User: The target is the reductase subunit of glycine betaine monooxygenase (bmoB) from Chromohalobacter israelensis: MTQNFFNPVTTQTWTNGRHNVRCVKVIQETWDVRTFCFMADQPVLFFFKPGQFVTLELEIDGEAVMRSYTISSSPSVPYSFSITVKRLPDGRVSNWLHENLQVGSELVVHGPVGDFNVIDYPADKVLMLSGGVGVTPLMSMTRWFFDTNANVDLQFVHSARTPRDIIFHRELEHIFSRIPDFRLHIVCERGDESGEPWAGFRGYLAQAMLELMVPDYLEREIFCCGPTPYMKAVKQVLKSNGFDMSHYHEESFGATPADVRADVEELAEQAEAEMEAVDTADMLQVEFSNSGKSIRIMPEETVHAAAAKLGLHIPKACGMGICGTCKVKKLAGEVTMEHNGGITEEDEADGYILSCCSTPKSHVAIEF

The starting binder is a nanobody: EVQLVESGGRLVRTGGSLRLSCAASGFTFDYYSMGWFRQAPGKEREVVADISHEGGYTWHADFVKGRFTISRDNAKNTVYLQMNSLKPEDTAVYYCAREDSEYFGEYDHWGQGTQVTVSS

Predicted complex (target, then binder):
């Protein structure tokens, strides 16, 4: 196993698009919430604007499924990225992820995208309001402010059902205890029936409670994410008190801008078309007569790659058509061979090719 | 199977009152926010009110504020819409819907609707 070292000076950053990633860590955050961490197989820097999301491309029960999740990690640690998923009793995607996504799992993601972020709306004084799993984009923003030593006065009000449902509880307490201008307020709708005491605010976020927690809330840039009734209740308080709503920002996947939503749908359509093209279009058969195996490959793929996909081990050293190590005999068909002197005219006349630099022009048969 | 069944729609006179019910089954009701929507003939469906999973947050559209009240009874898996001071413009088919708890702002299941008709 080769350890991949990042060179932060030369490692490429990802851009909005389709990415193959692998799950490298799974963290149990609460009894029903998990964080899944992903890396690429090649070194990549996962920069994004804190608050942005990715869209997972999944196959569930033989069907293609696309689902968006906020990036809960911070781009200040860009060597991986994470999503945080609450398991819903009857949720199709969330249950599938909890049951099937483990360390080593590979999947395709699309992104990063999203207009809900702190980079585009800089402010000296910020208020974050989250309900339930709506904490995830705000956690990305909070981690970013903390890790970059941002000069911001941050108030964070999080609403959870019970104390055991507080996502990222220990980390939030740690972050907010370390910075004098950072203040955390947690509201639990109910106490914990397990007997663990809750000494904080109880009930539902209301104007009077918000005034006690954050007396200057009307002076702040506000980022809000939670269930629709929660966000509407927040907006009602703000509007009733004359808040300038141009300083209010919320995350709702149903309110995703049309161009961002269209881009995600277009990418999903392209991915399905590419999968069908790979499976069905102008593929050419490469038959390995001694093994009795055959495979259909794209015309751009080499005979050596075809053998490898079948578990056949044609020797290869240089891979550039120089050394001749990958020489095999072609029994039938035509190839395009781009060699650099690794094969003689006599060998070509006898039907030999260099498998590492030969691509099929027709169906071919190889003596291997 | 998720099911939402509305009931209680009928003909009432202007100024009258009516209570709609939506019985839910096939899912863990108290994990989901719920909404009431309406659609008048030739018009687009519009949100009337919504309510959080335990009822602590409620919202009502301006055109019904002060007249309609959403509520829920999680023991009975039922969401209600109390409609007072009814007007002819409240005539519509009323739908109960469940908010997708993975995609906030989207409703993933709908009832078949119940007709409310307000006569002048």
């Amino acid at each position: 196993m080769t350890q991949n070292f990042f060179n932060p000076v030369t490692t490429q950053t990802w851009t909005n698009g389709r990415h193959n990633v692998r799950c490298v860590k799974v963290i149990q955050e609460t009894w029903d919430v998990r964080t899944f961490c992903f890396m690429a197989d090649q070194p990549v820097l996962f920069f994004f604007k804190p608050g942005q999301f990715v869209t997972l491309e999944l196959e569930i029960d033989g069907e293609a499924v696309m689902r968006s999740y906020t990036i809960s990690s911070s781009p200040s640690v860009p060597y991986s990225f994470s999503i945080t998923v609450k398991r819903l009793p009857d949720g199709r995607v969330s249950n599938w992820l909890h049951e099937n996504l483990q360390v080593g799992s590979e999947l395709v993601v699309h992104g990063p995208v999203g207009d809900f972020n702190v980079i585009d709306y800089p402010a000296d004084k910020v208020l974050m309001l989250s309900g339930g799993v709506g904490v995830t984009p705000l956690m990305s923003m909070t981690r970013w402010f903390f890790d970059t030593n941002a000069n911001v006065d941050l108030q964070f009000v999080h609403s959870a059902r019970t104390p055991r449902d507080i996502i990222f509880h220990r980390e939030l307490e740690h972050i907010f205890s370390r910075i004098p201008d950072f203040r955390l307020h947690i509201v639990c709708e109910r106490g914990d029936e397990s007997g663990e005491p809750w000494a904080g605010f109880r009930g539902y976020l209301a104007q009077a409670m918000l005034e006690l927690m954050v007396p200057d809330y009307l002076e702040r840039e506000i980022f809000c994410c939670g269930p629709t009734p929660y966000m509407k209740a927040v907006k009602q308080v703000l509007k009733s008190n004359g808040f300038d709503m141009s300083h209010y920002h919320e995350e709702s996947f149903g309110a995703t801008p049309a161009d961002v939503r269209a881009d995600v749908e277009e990418l999903a359509e392209q991915a399905e078309a590419e999968m069908e093209a790979v499976d069905t279009a102008d593929m050419l058969q490469v038959e390995f007569s001694n093994s009795g195996k055959s495979i259909r490959i794209m015309p751009e793929e080499t005979v050596h790659a075809a053998a490898a996909k079948l578990g056949l081990h044609i020797p290869k050293a240089c891979g550039m058509g120089i050394c001749g190590t990958c020489k095999v005999k072609k029994l039938a068909g035509e190839v395009t061979m781009e060699h650099n002197g690794g094969i003689t005219e006599e060998d070509e006349a006898d039907g030999y090719i260099l498998s590492c630099c030969s691509t099929p022009k027709s169906h071919v048969a190889i003596e291997f | 199977e998720v099911q939402l069944v509305e009931s209680g729609g009928r003909l009432v006179r202007t100024g009258g009152s009516l209570r709609l019910s939506c019985a839910a089954s096939g899912f863990t009701f108290d994990y989901y926010s719920m909404g009431w929507f309406r659609q008048a003939p030739g018009k687009e469906r519009e949100v009337v009110a919504d309510i959080s999973h335990e009822g602590g947050y409620t919202w009502h559209a301006d055109f019904v504020k002060g007249r309609f009240t959403i509520s829920r009874d999680n023991a009975k898996n039922t969401v209600y819409l109390q409609m007072n001071s009814l007007k002819p413009e409240d005539t519509a088919v009323y739908y109960c819907a469940r908010e997708d708890s993975e995609y906030f702002g989207e409703y993933d299941h709908w009832g078949q609707g119940t007709q409310v008709t307000v006569s002048s």

Where does it sit?

Expert: It spans the target's Arg67 strand, Leu88–Asp90 loop, a charged patch of Arg161, Glu189 and Arg190, and the helix beginning at Thr228. All structures and changes in binding here are predictions, not measurements. Numbering is sequential along each chain, with no antibody scheme.

User: What does Gly35→Ser + His53→Trp + Tyr103→Glu do?

Expert: This mutant ranks slightly higher and becomes the current lead. Binder Trp53 keeps histidine's contacts with target Arg161 and Glu189 and also reaches Pro227. Binder Glu103 stays against target Arg67 but trades Ser68 and Phe253 for Gly254–Thr256. Binder Ser35 makes no lasting contact. No single replacement can be credited.

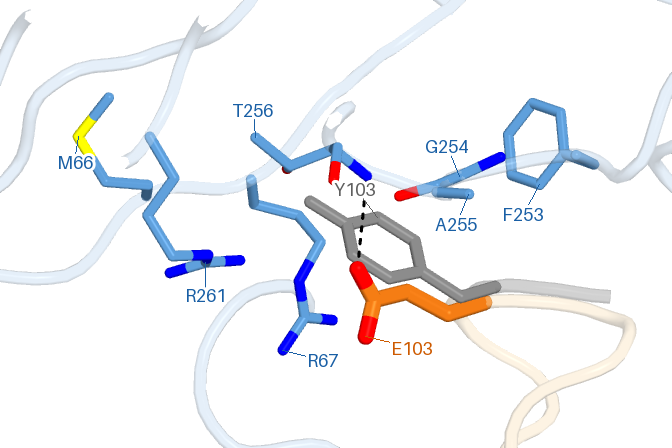
Tyr103→Glu near target Arg67, Phe253 and Thr256, with the old side chain gray, the new one orange and target residues blue. Only one of the repeated predictions is pictured each time, with dashes for its possible hydrogen bonds; the description keeps to bonds found in a majority of the models.

User: What about Ser52→Asn + Ser101→His + Glu103→His?

Expert: It ranks slightly lower, so the current lead stands. The histidines add hydrogen bonds to the backbones of target Lys86 and Ser68, and the asparagine still rests on target Pro229. The binder shifts as a whole, however, which may offset those additions.

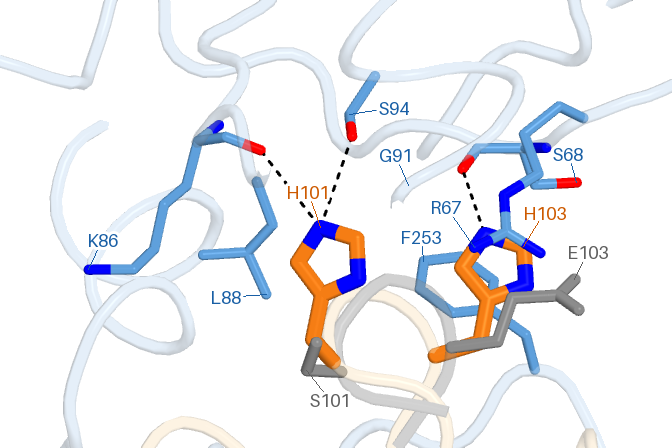
Glu103→His + Ser101→His, with old and new binders superimposed, near target Arg67, Ser68 and Lys86.

User: And Trp53→Asn?

Expert: It is predicted to be tolerated, but brings no gain and is not kept. Asparagine only grazes target Arg161 and Glu189 and loses Pro227, suggesting that tryptophan's closer contacts are not essential.

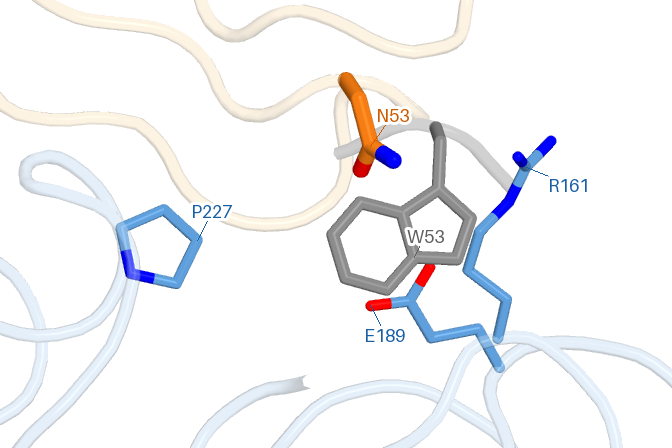
Trp53→Asn beside target Arg161, Glu189 and Pro227.

User: How does Ser52→Arg + Glu103→His fare?

Expert: The pair is predicted to be severely damaging and is dropped. The binder cannot be placed reliably, so its new contacts are unknown. Arginine may be too bulky where serine lay against target Pro229, though this mutant alone cannot show that.

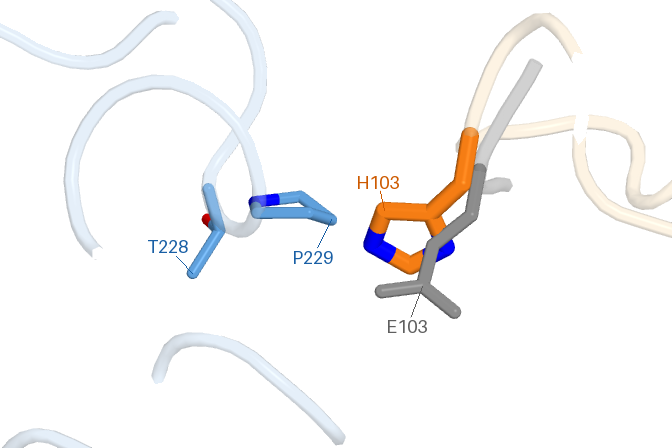
Glu103→His in superimposed binders, with target Thr228 and Pro229.

User: And Glu103→His alone?

Expert: It is predicted to strengthen binding and joins the current lead. Histidine leaves target Gly254–Thr256, recovers the original tyrosine's contacts with target Ser68 and Phe253, and hydrogen-bonds to Arg67. A polar ring seems to suit this spot better than a carboxylate. The result also implicates binder Arg52 in the previous loss.

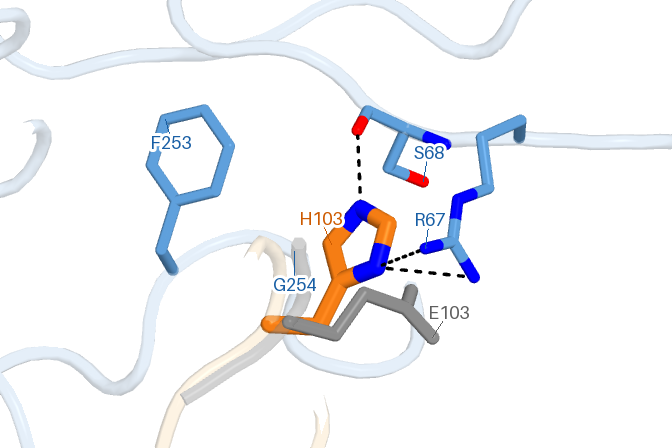
Glu103→His in superimposed binders, near target Arg67, Ser68 and Phe253.

User: What does Ser52→Asn do by itself?

Expert: It ranks worse, and serine stays. Either side chain touches target Pro229, but elsewhere binder Tyr32 and Arg98 lose their hydrogen bond and salt bridge to target Asp90. The larger residue may nudge the binder out of position.

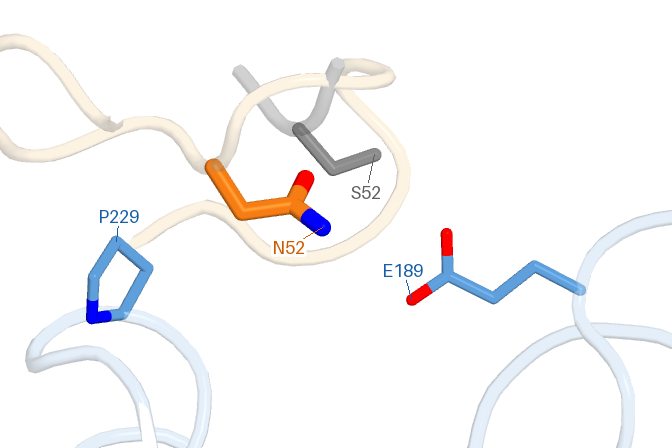
Ser52→Asn near target Glu189 and Pro229.

User: How about Tyr31→Trp?

Expert: This is predicted to diminish binding slightly and is set aside. The bigger ring keeps target Pro89 and reaches the target's own Trp31. Meanwhile, binder Trp53 loses its contacts with target Glu189 and Pro227, so the extra bulk may unsettle the neighboring loop.

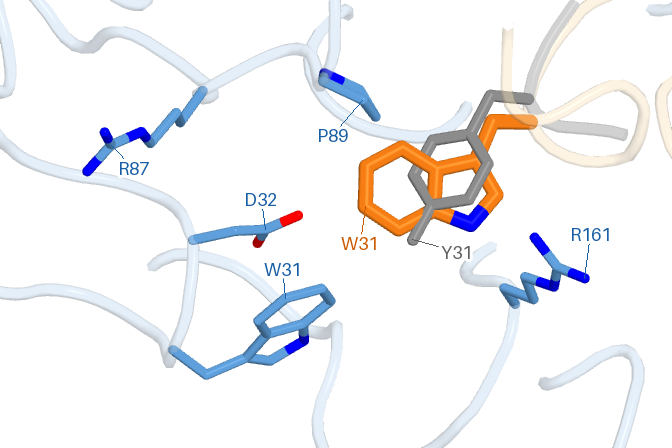
Binder Tyr31→Trp beside target Trp31 and Pro89.

User: And Phe104→Tyr?

Expert: The mutant ranks slightly worse, so phenylalanine remains. Tyrosine keeps the packing against target Val133, Gly226 and Pro227 and hydrogen-bonds to the Val133 backbone, but loses Cys225. That bond may not repay the cost of burying a hydroxyl in a largely nonpolar spot.

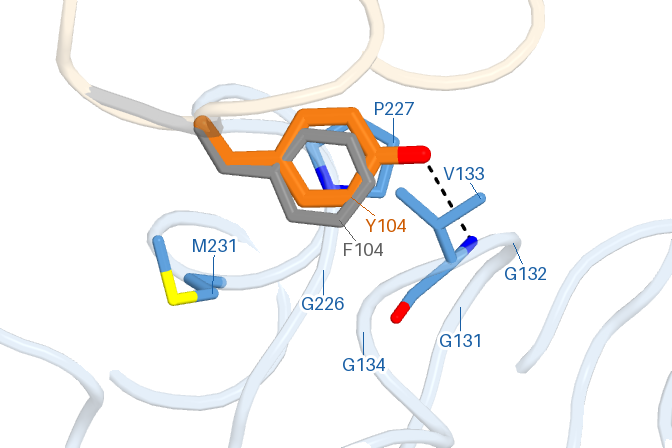
Phe104→Tyr in superimposed binders, near target Val133, Gly226 and Pro227.

User: What happens with Tyr31→Phe + Glu54→Asp + Gly55→Ser?

Expert: Together they are predicted to be slightly advantageous, and all enter the current lead. Binder Asp54 keeps the salt bridge to target Arg190 and adds packing and a hydrogen bond with Tyr204, despite lying near the like-charged Glu189. Binder Phe31 still meets target Pro89 and gains a backbone hydrogen bond to Arg161, while binder Ser55 has no stable partner. The aspartate plausibly helps, but its effect is not isolated.

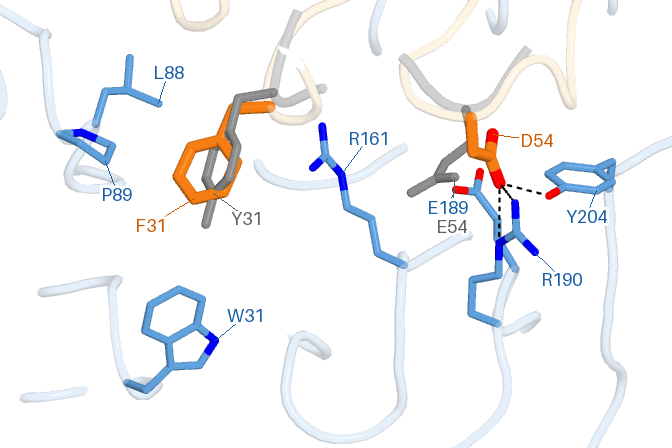
Tyr31→Phe + Glu54→Asp with target Pro89, Arg161, Arg190 and Tyr204.

User: What about Ser33→Leu + Trp53→Ser?

Expert: It ranks far lower and is discarded. No dependable arrangement of the complex emerges. Previously, binder Ser33 touched target Pro229, and binder Trp53 lay on the charged patch. Since asparagine was tolerated at position 53, crowding by leucine is the likelier cause, though either replacement could contribute.

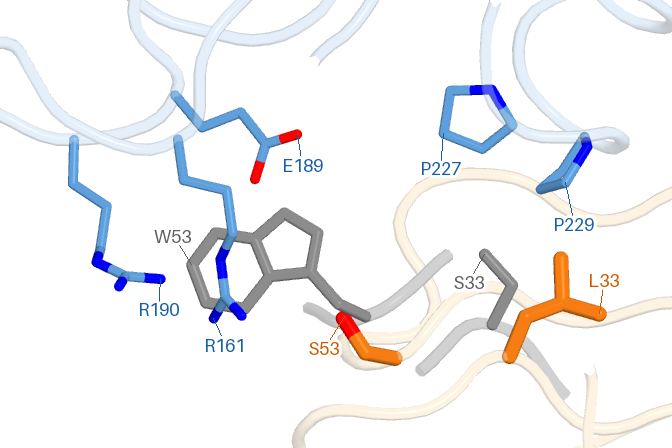
Trp53→Ser + Ser33→Leu with target Arg161, Glu189 and Pro229.

User: And Thr58→Val + Gly105→Ser?

Expert: The ranking is about the same, leaving the current lead in place. Binder Ser105 keeps glycine's backbone hydrogen bond to target Thr228 and adds another, without evident benefit. Binder position 58 has no persistent contact before or after.

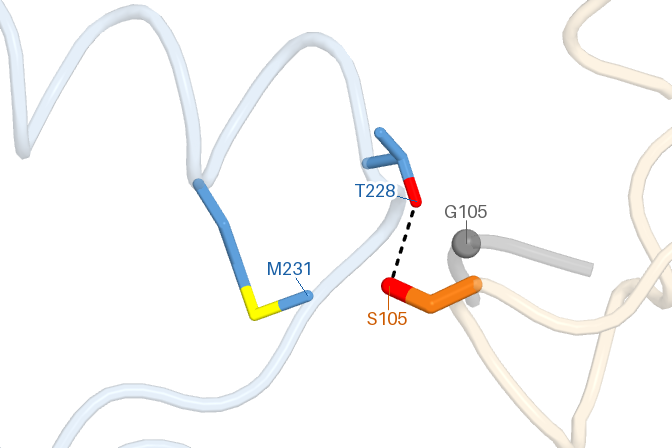
Gly105→Ser beside target Thr228 and Met231.

User: How does Thr58→Val + Gly105→Asn compare with the current lead?

Expert: It ranks about level and is not adopted. Asparagine retains the backbone bond and adds hydrogen bonds to target Thr228 and Glu250, but binder Phe104 loses target Val133. These changes may cancel out.

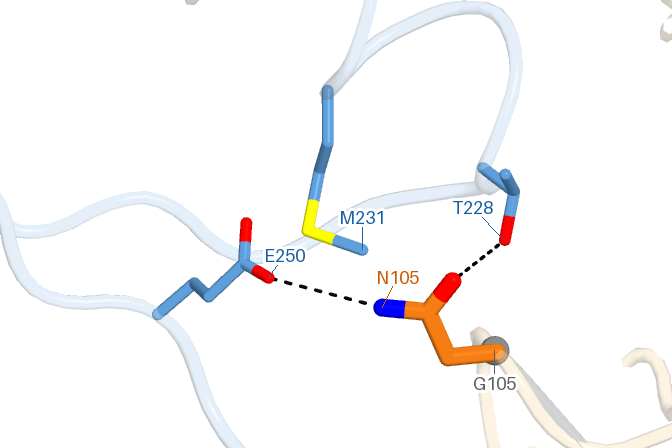
Gly105→Asn in superimposed binders, near target Thr228 and Glu250.

User: What does Ser35→Gly + Thr58→Val + Ala61→Lys do?

Expert: It is predicted to weaken binding and is not carried forward. None of these positions steadily touches the target, so direct contacts do not explain the loss. Binder Val58 appeared in both neutral mutants, which tentatively points to the other replacements.

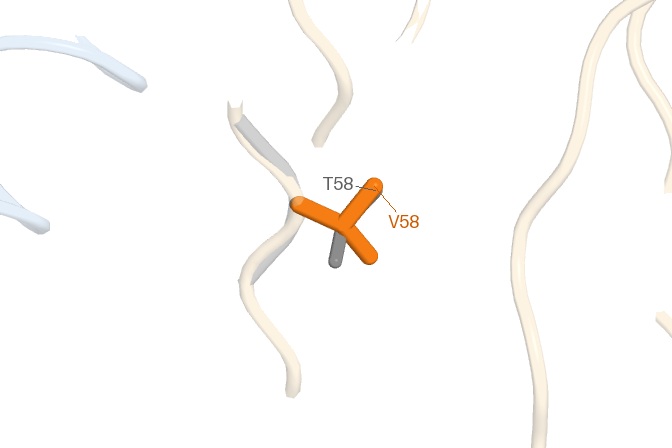
Thr58→Val in superimposed binders, with no target residue close enough to draw.

User: And Phe27→Arg + Phe31→Tyr + Ser101→Ala?

Expert: This mutant is predicted to boost binding slightly and becomes the current lead. Binder Arg27 gives up phenylalanine's contact with target Asp90, but binder Thr28 now hydrogen-bonds to that aspartate and lies against target Pro89. The restored tyrosine keeps target Pro89 and Arg161, and the alanine keeps target Leu88. Their separate contributions are unknown.

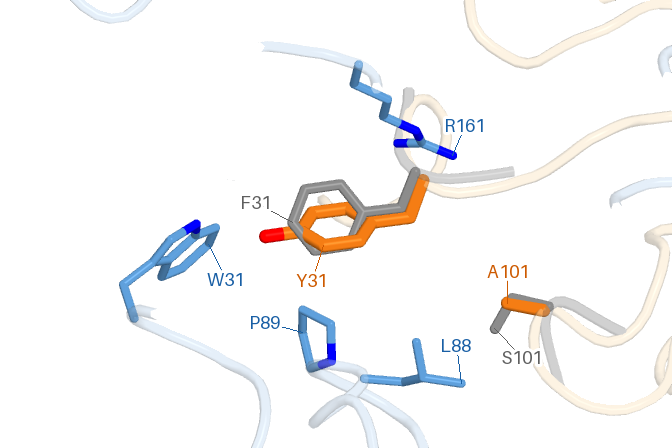
Phe31→Tyr + Ser101→Ala near target Leu88, Pro89 and Arg161.

User: What about Glu106→Leu?

Expert: It is predicted to be tolerated without improvement, so glutamate stays. Where glutamate only brushed target Phe253, Gly254 and Thr256, leucine settles against Phe253 and Cys318. Binder Asp54 loses its salt bridge to target Arg190, possibly offsetting that packing.

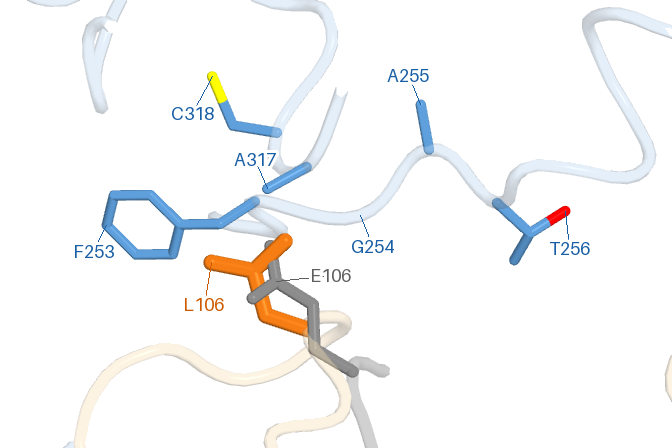
Glu106→Leu near target Phe253, Gly254 and Cys318.

User: Which design is best overall?

Expert: The current lead, which ranks far higher than the start and has a confidently predicted interface. It carries Phe27→Arg + Gly35→Ser + His53→Trp + Glu54→Asp + Gly55→Ser + Ser101→Ala + Tyr103→His.

Its sequence is: EVQLVESGGRLVRTGGSLRLSCAASGRTFDYYSMSWFRQAPGKEREVVADISWDSGYTWHADFVKGRFTISRDNAKNTVYLQMNSLKPEDTAVYYCAREDAEHFGEYDHWGQGTQVTVSS

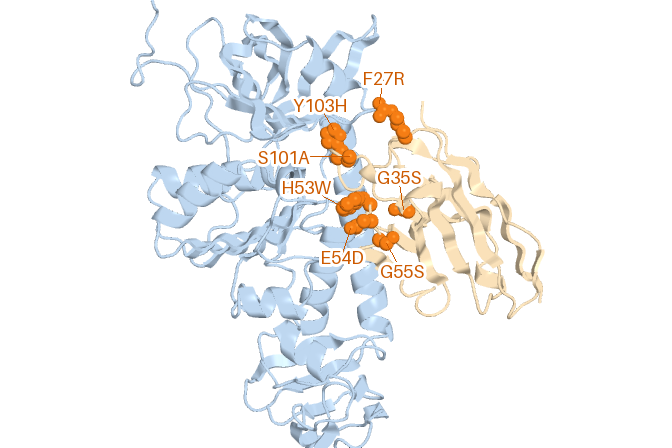
The final complex, with the target pale blue, the binder pale orange and side chains that differ from the start as orange spheres.

User: What does this target want from a binder?

Expert: The predictions favor histidine over glutamate at binder position 103, against target Arg67, Ser68 and Phe253. They slightly prefer phenylalanine to tyrosine at binder 104, and tyrosine to tryptophan at 31. Beside target Pro229, they favor a small serine at binder 52 and probably at 33.

Several unvaried residues also carry the modelled interface. Binder Asp100 and Glu102 pair with target Arg67, binder Asp50 with target Lys232, and binder Tyr32 and Arg98 with target Asp90. Binder Glu99 hydrogen-bonds to target Thr228, while the aromatic binder residues Tyr57 and Trp59 cover that helix. Binder 54 supplies an acid for target Arg190, and positions 53, 105 and 106 allow some variation.

The predictions argue against adding bulk beside target Pro229, and against assuming that an extra hydrogen bond will help when existing contacts may be lost.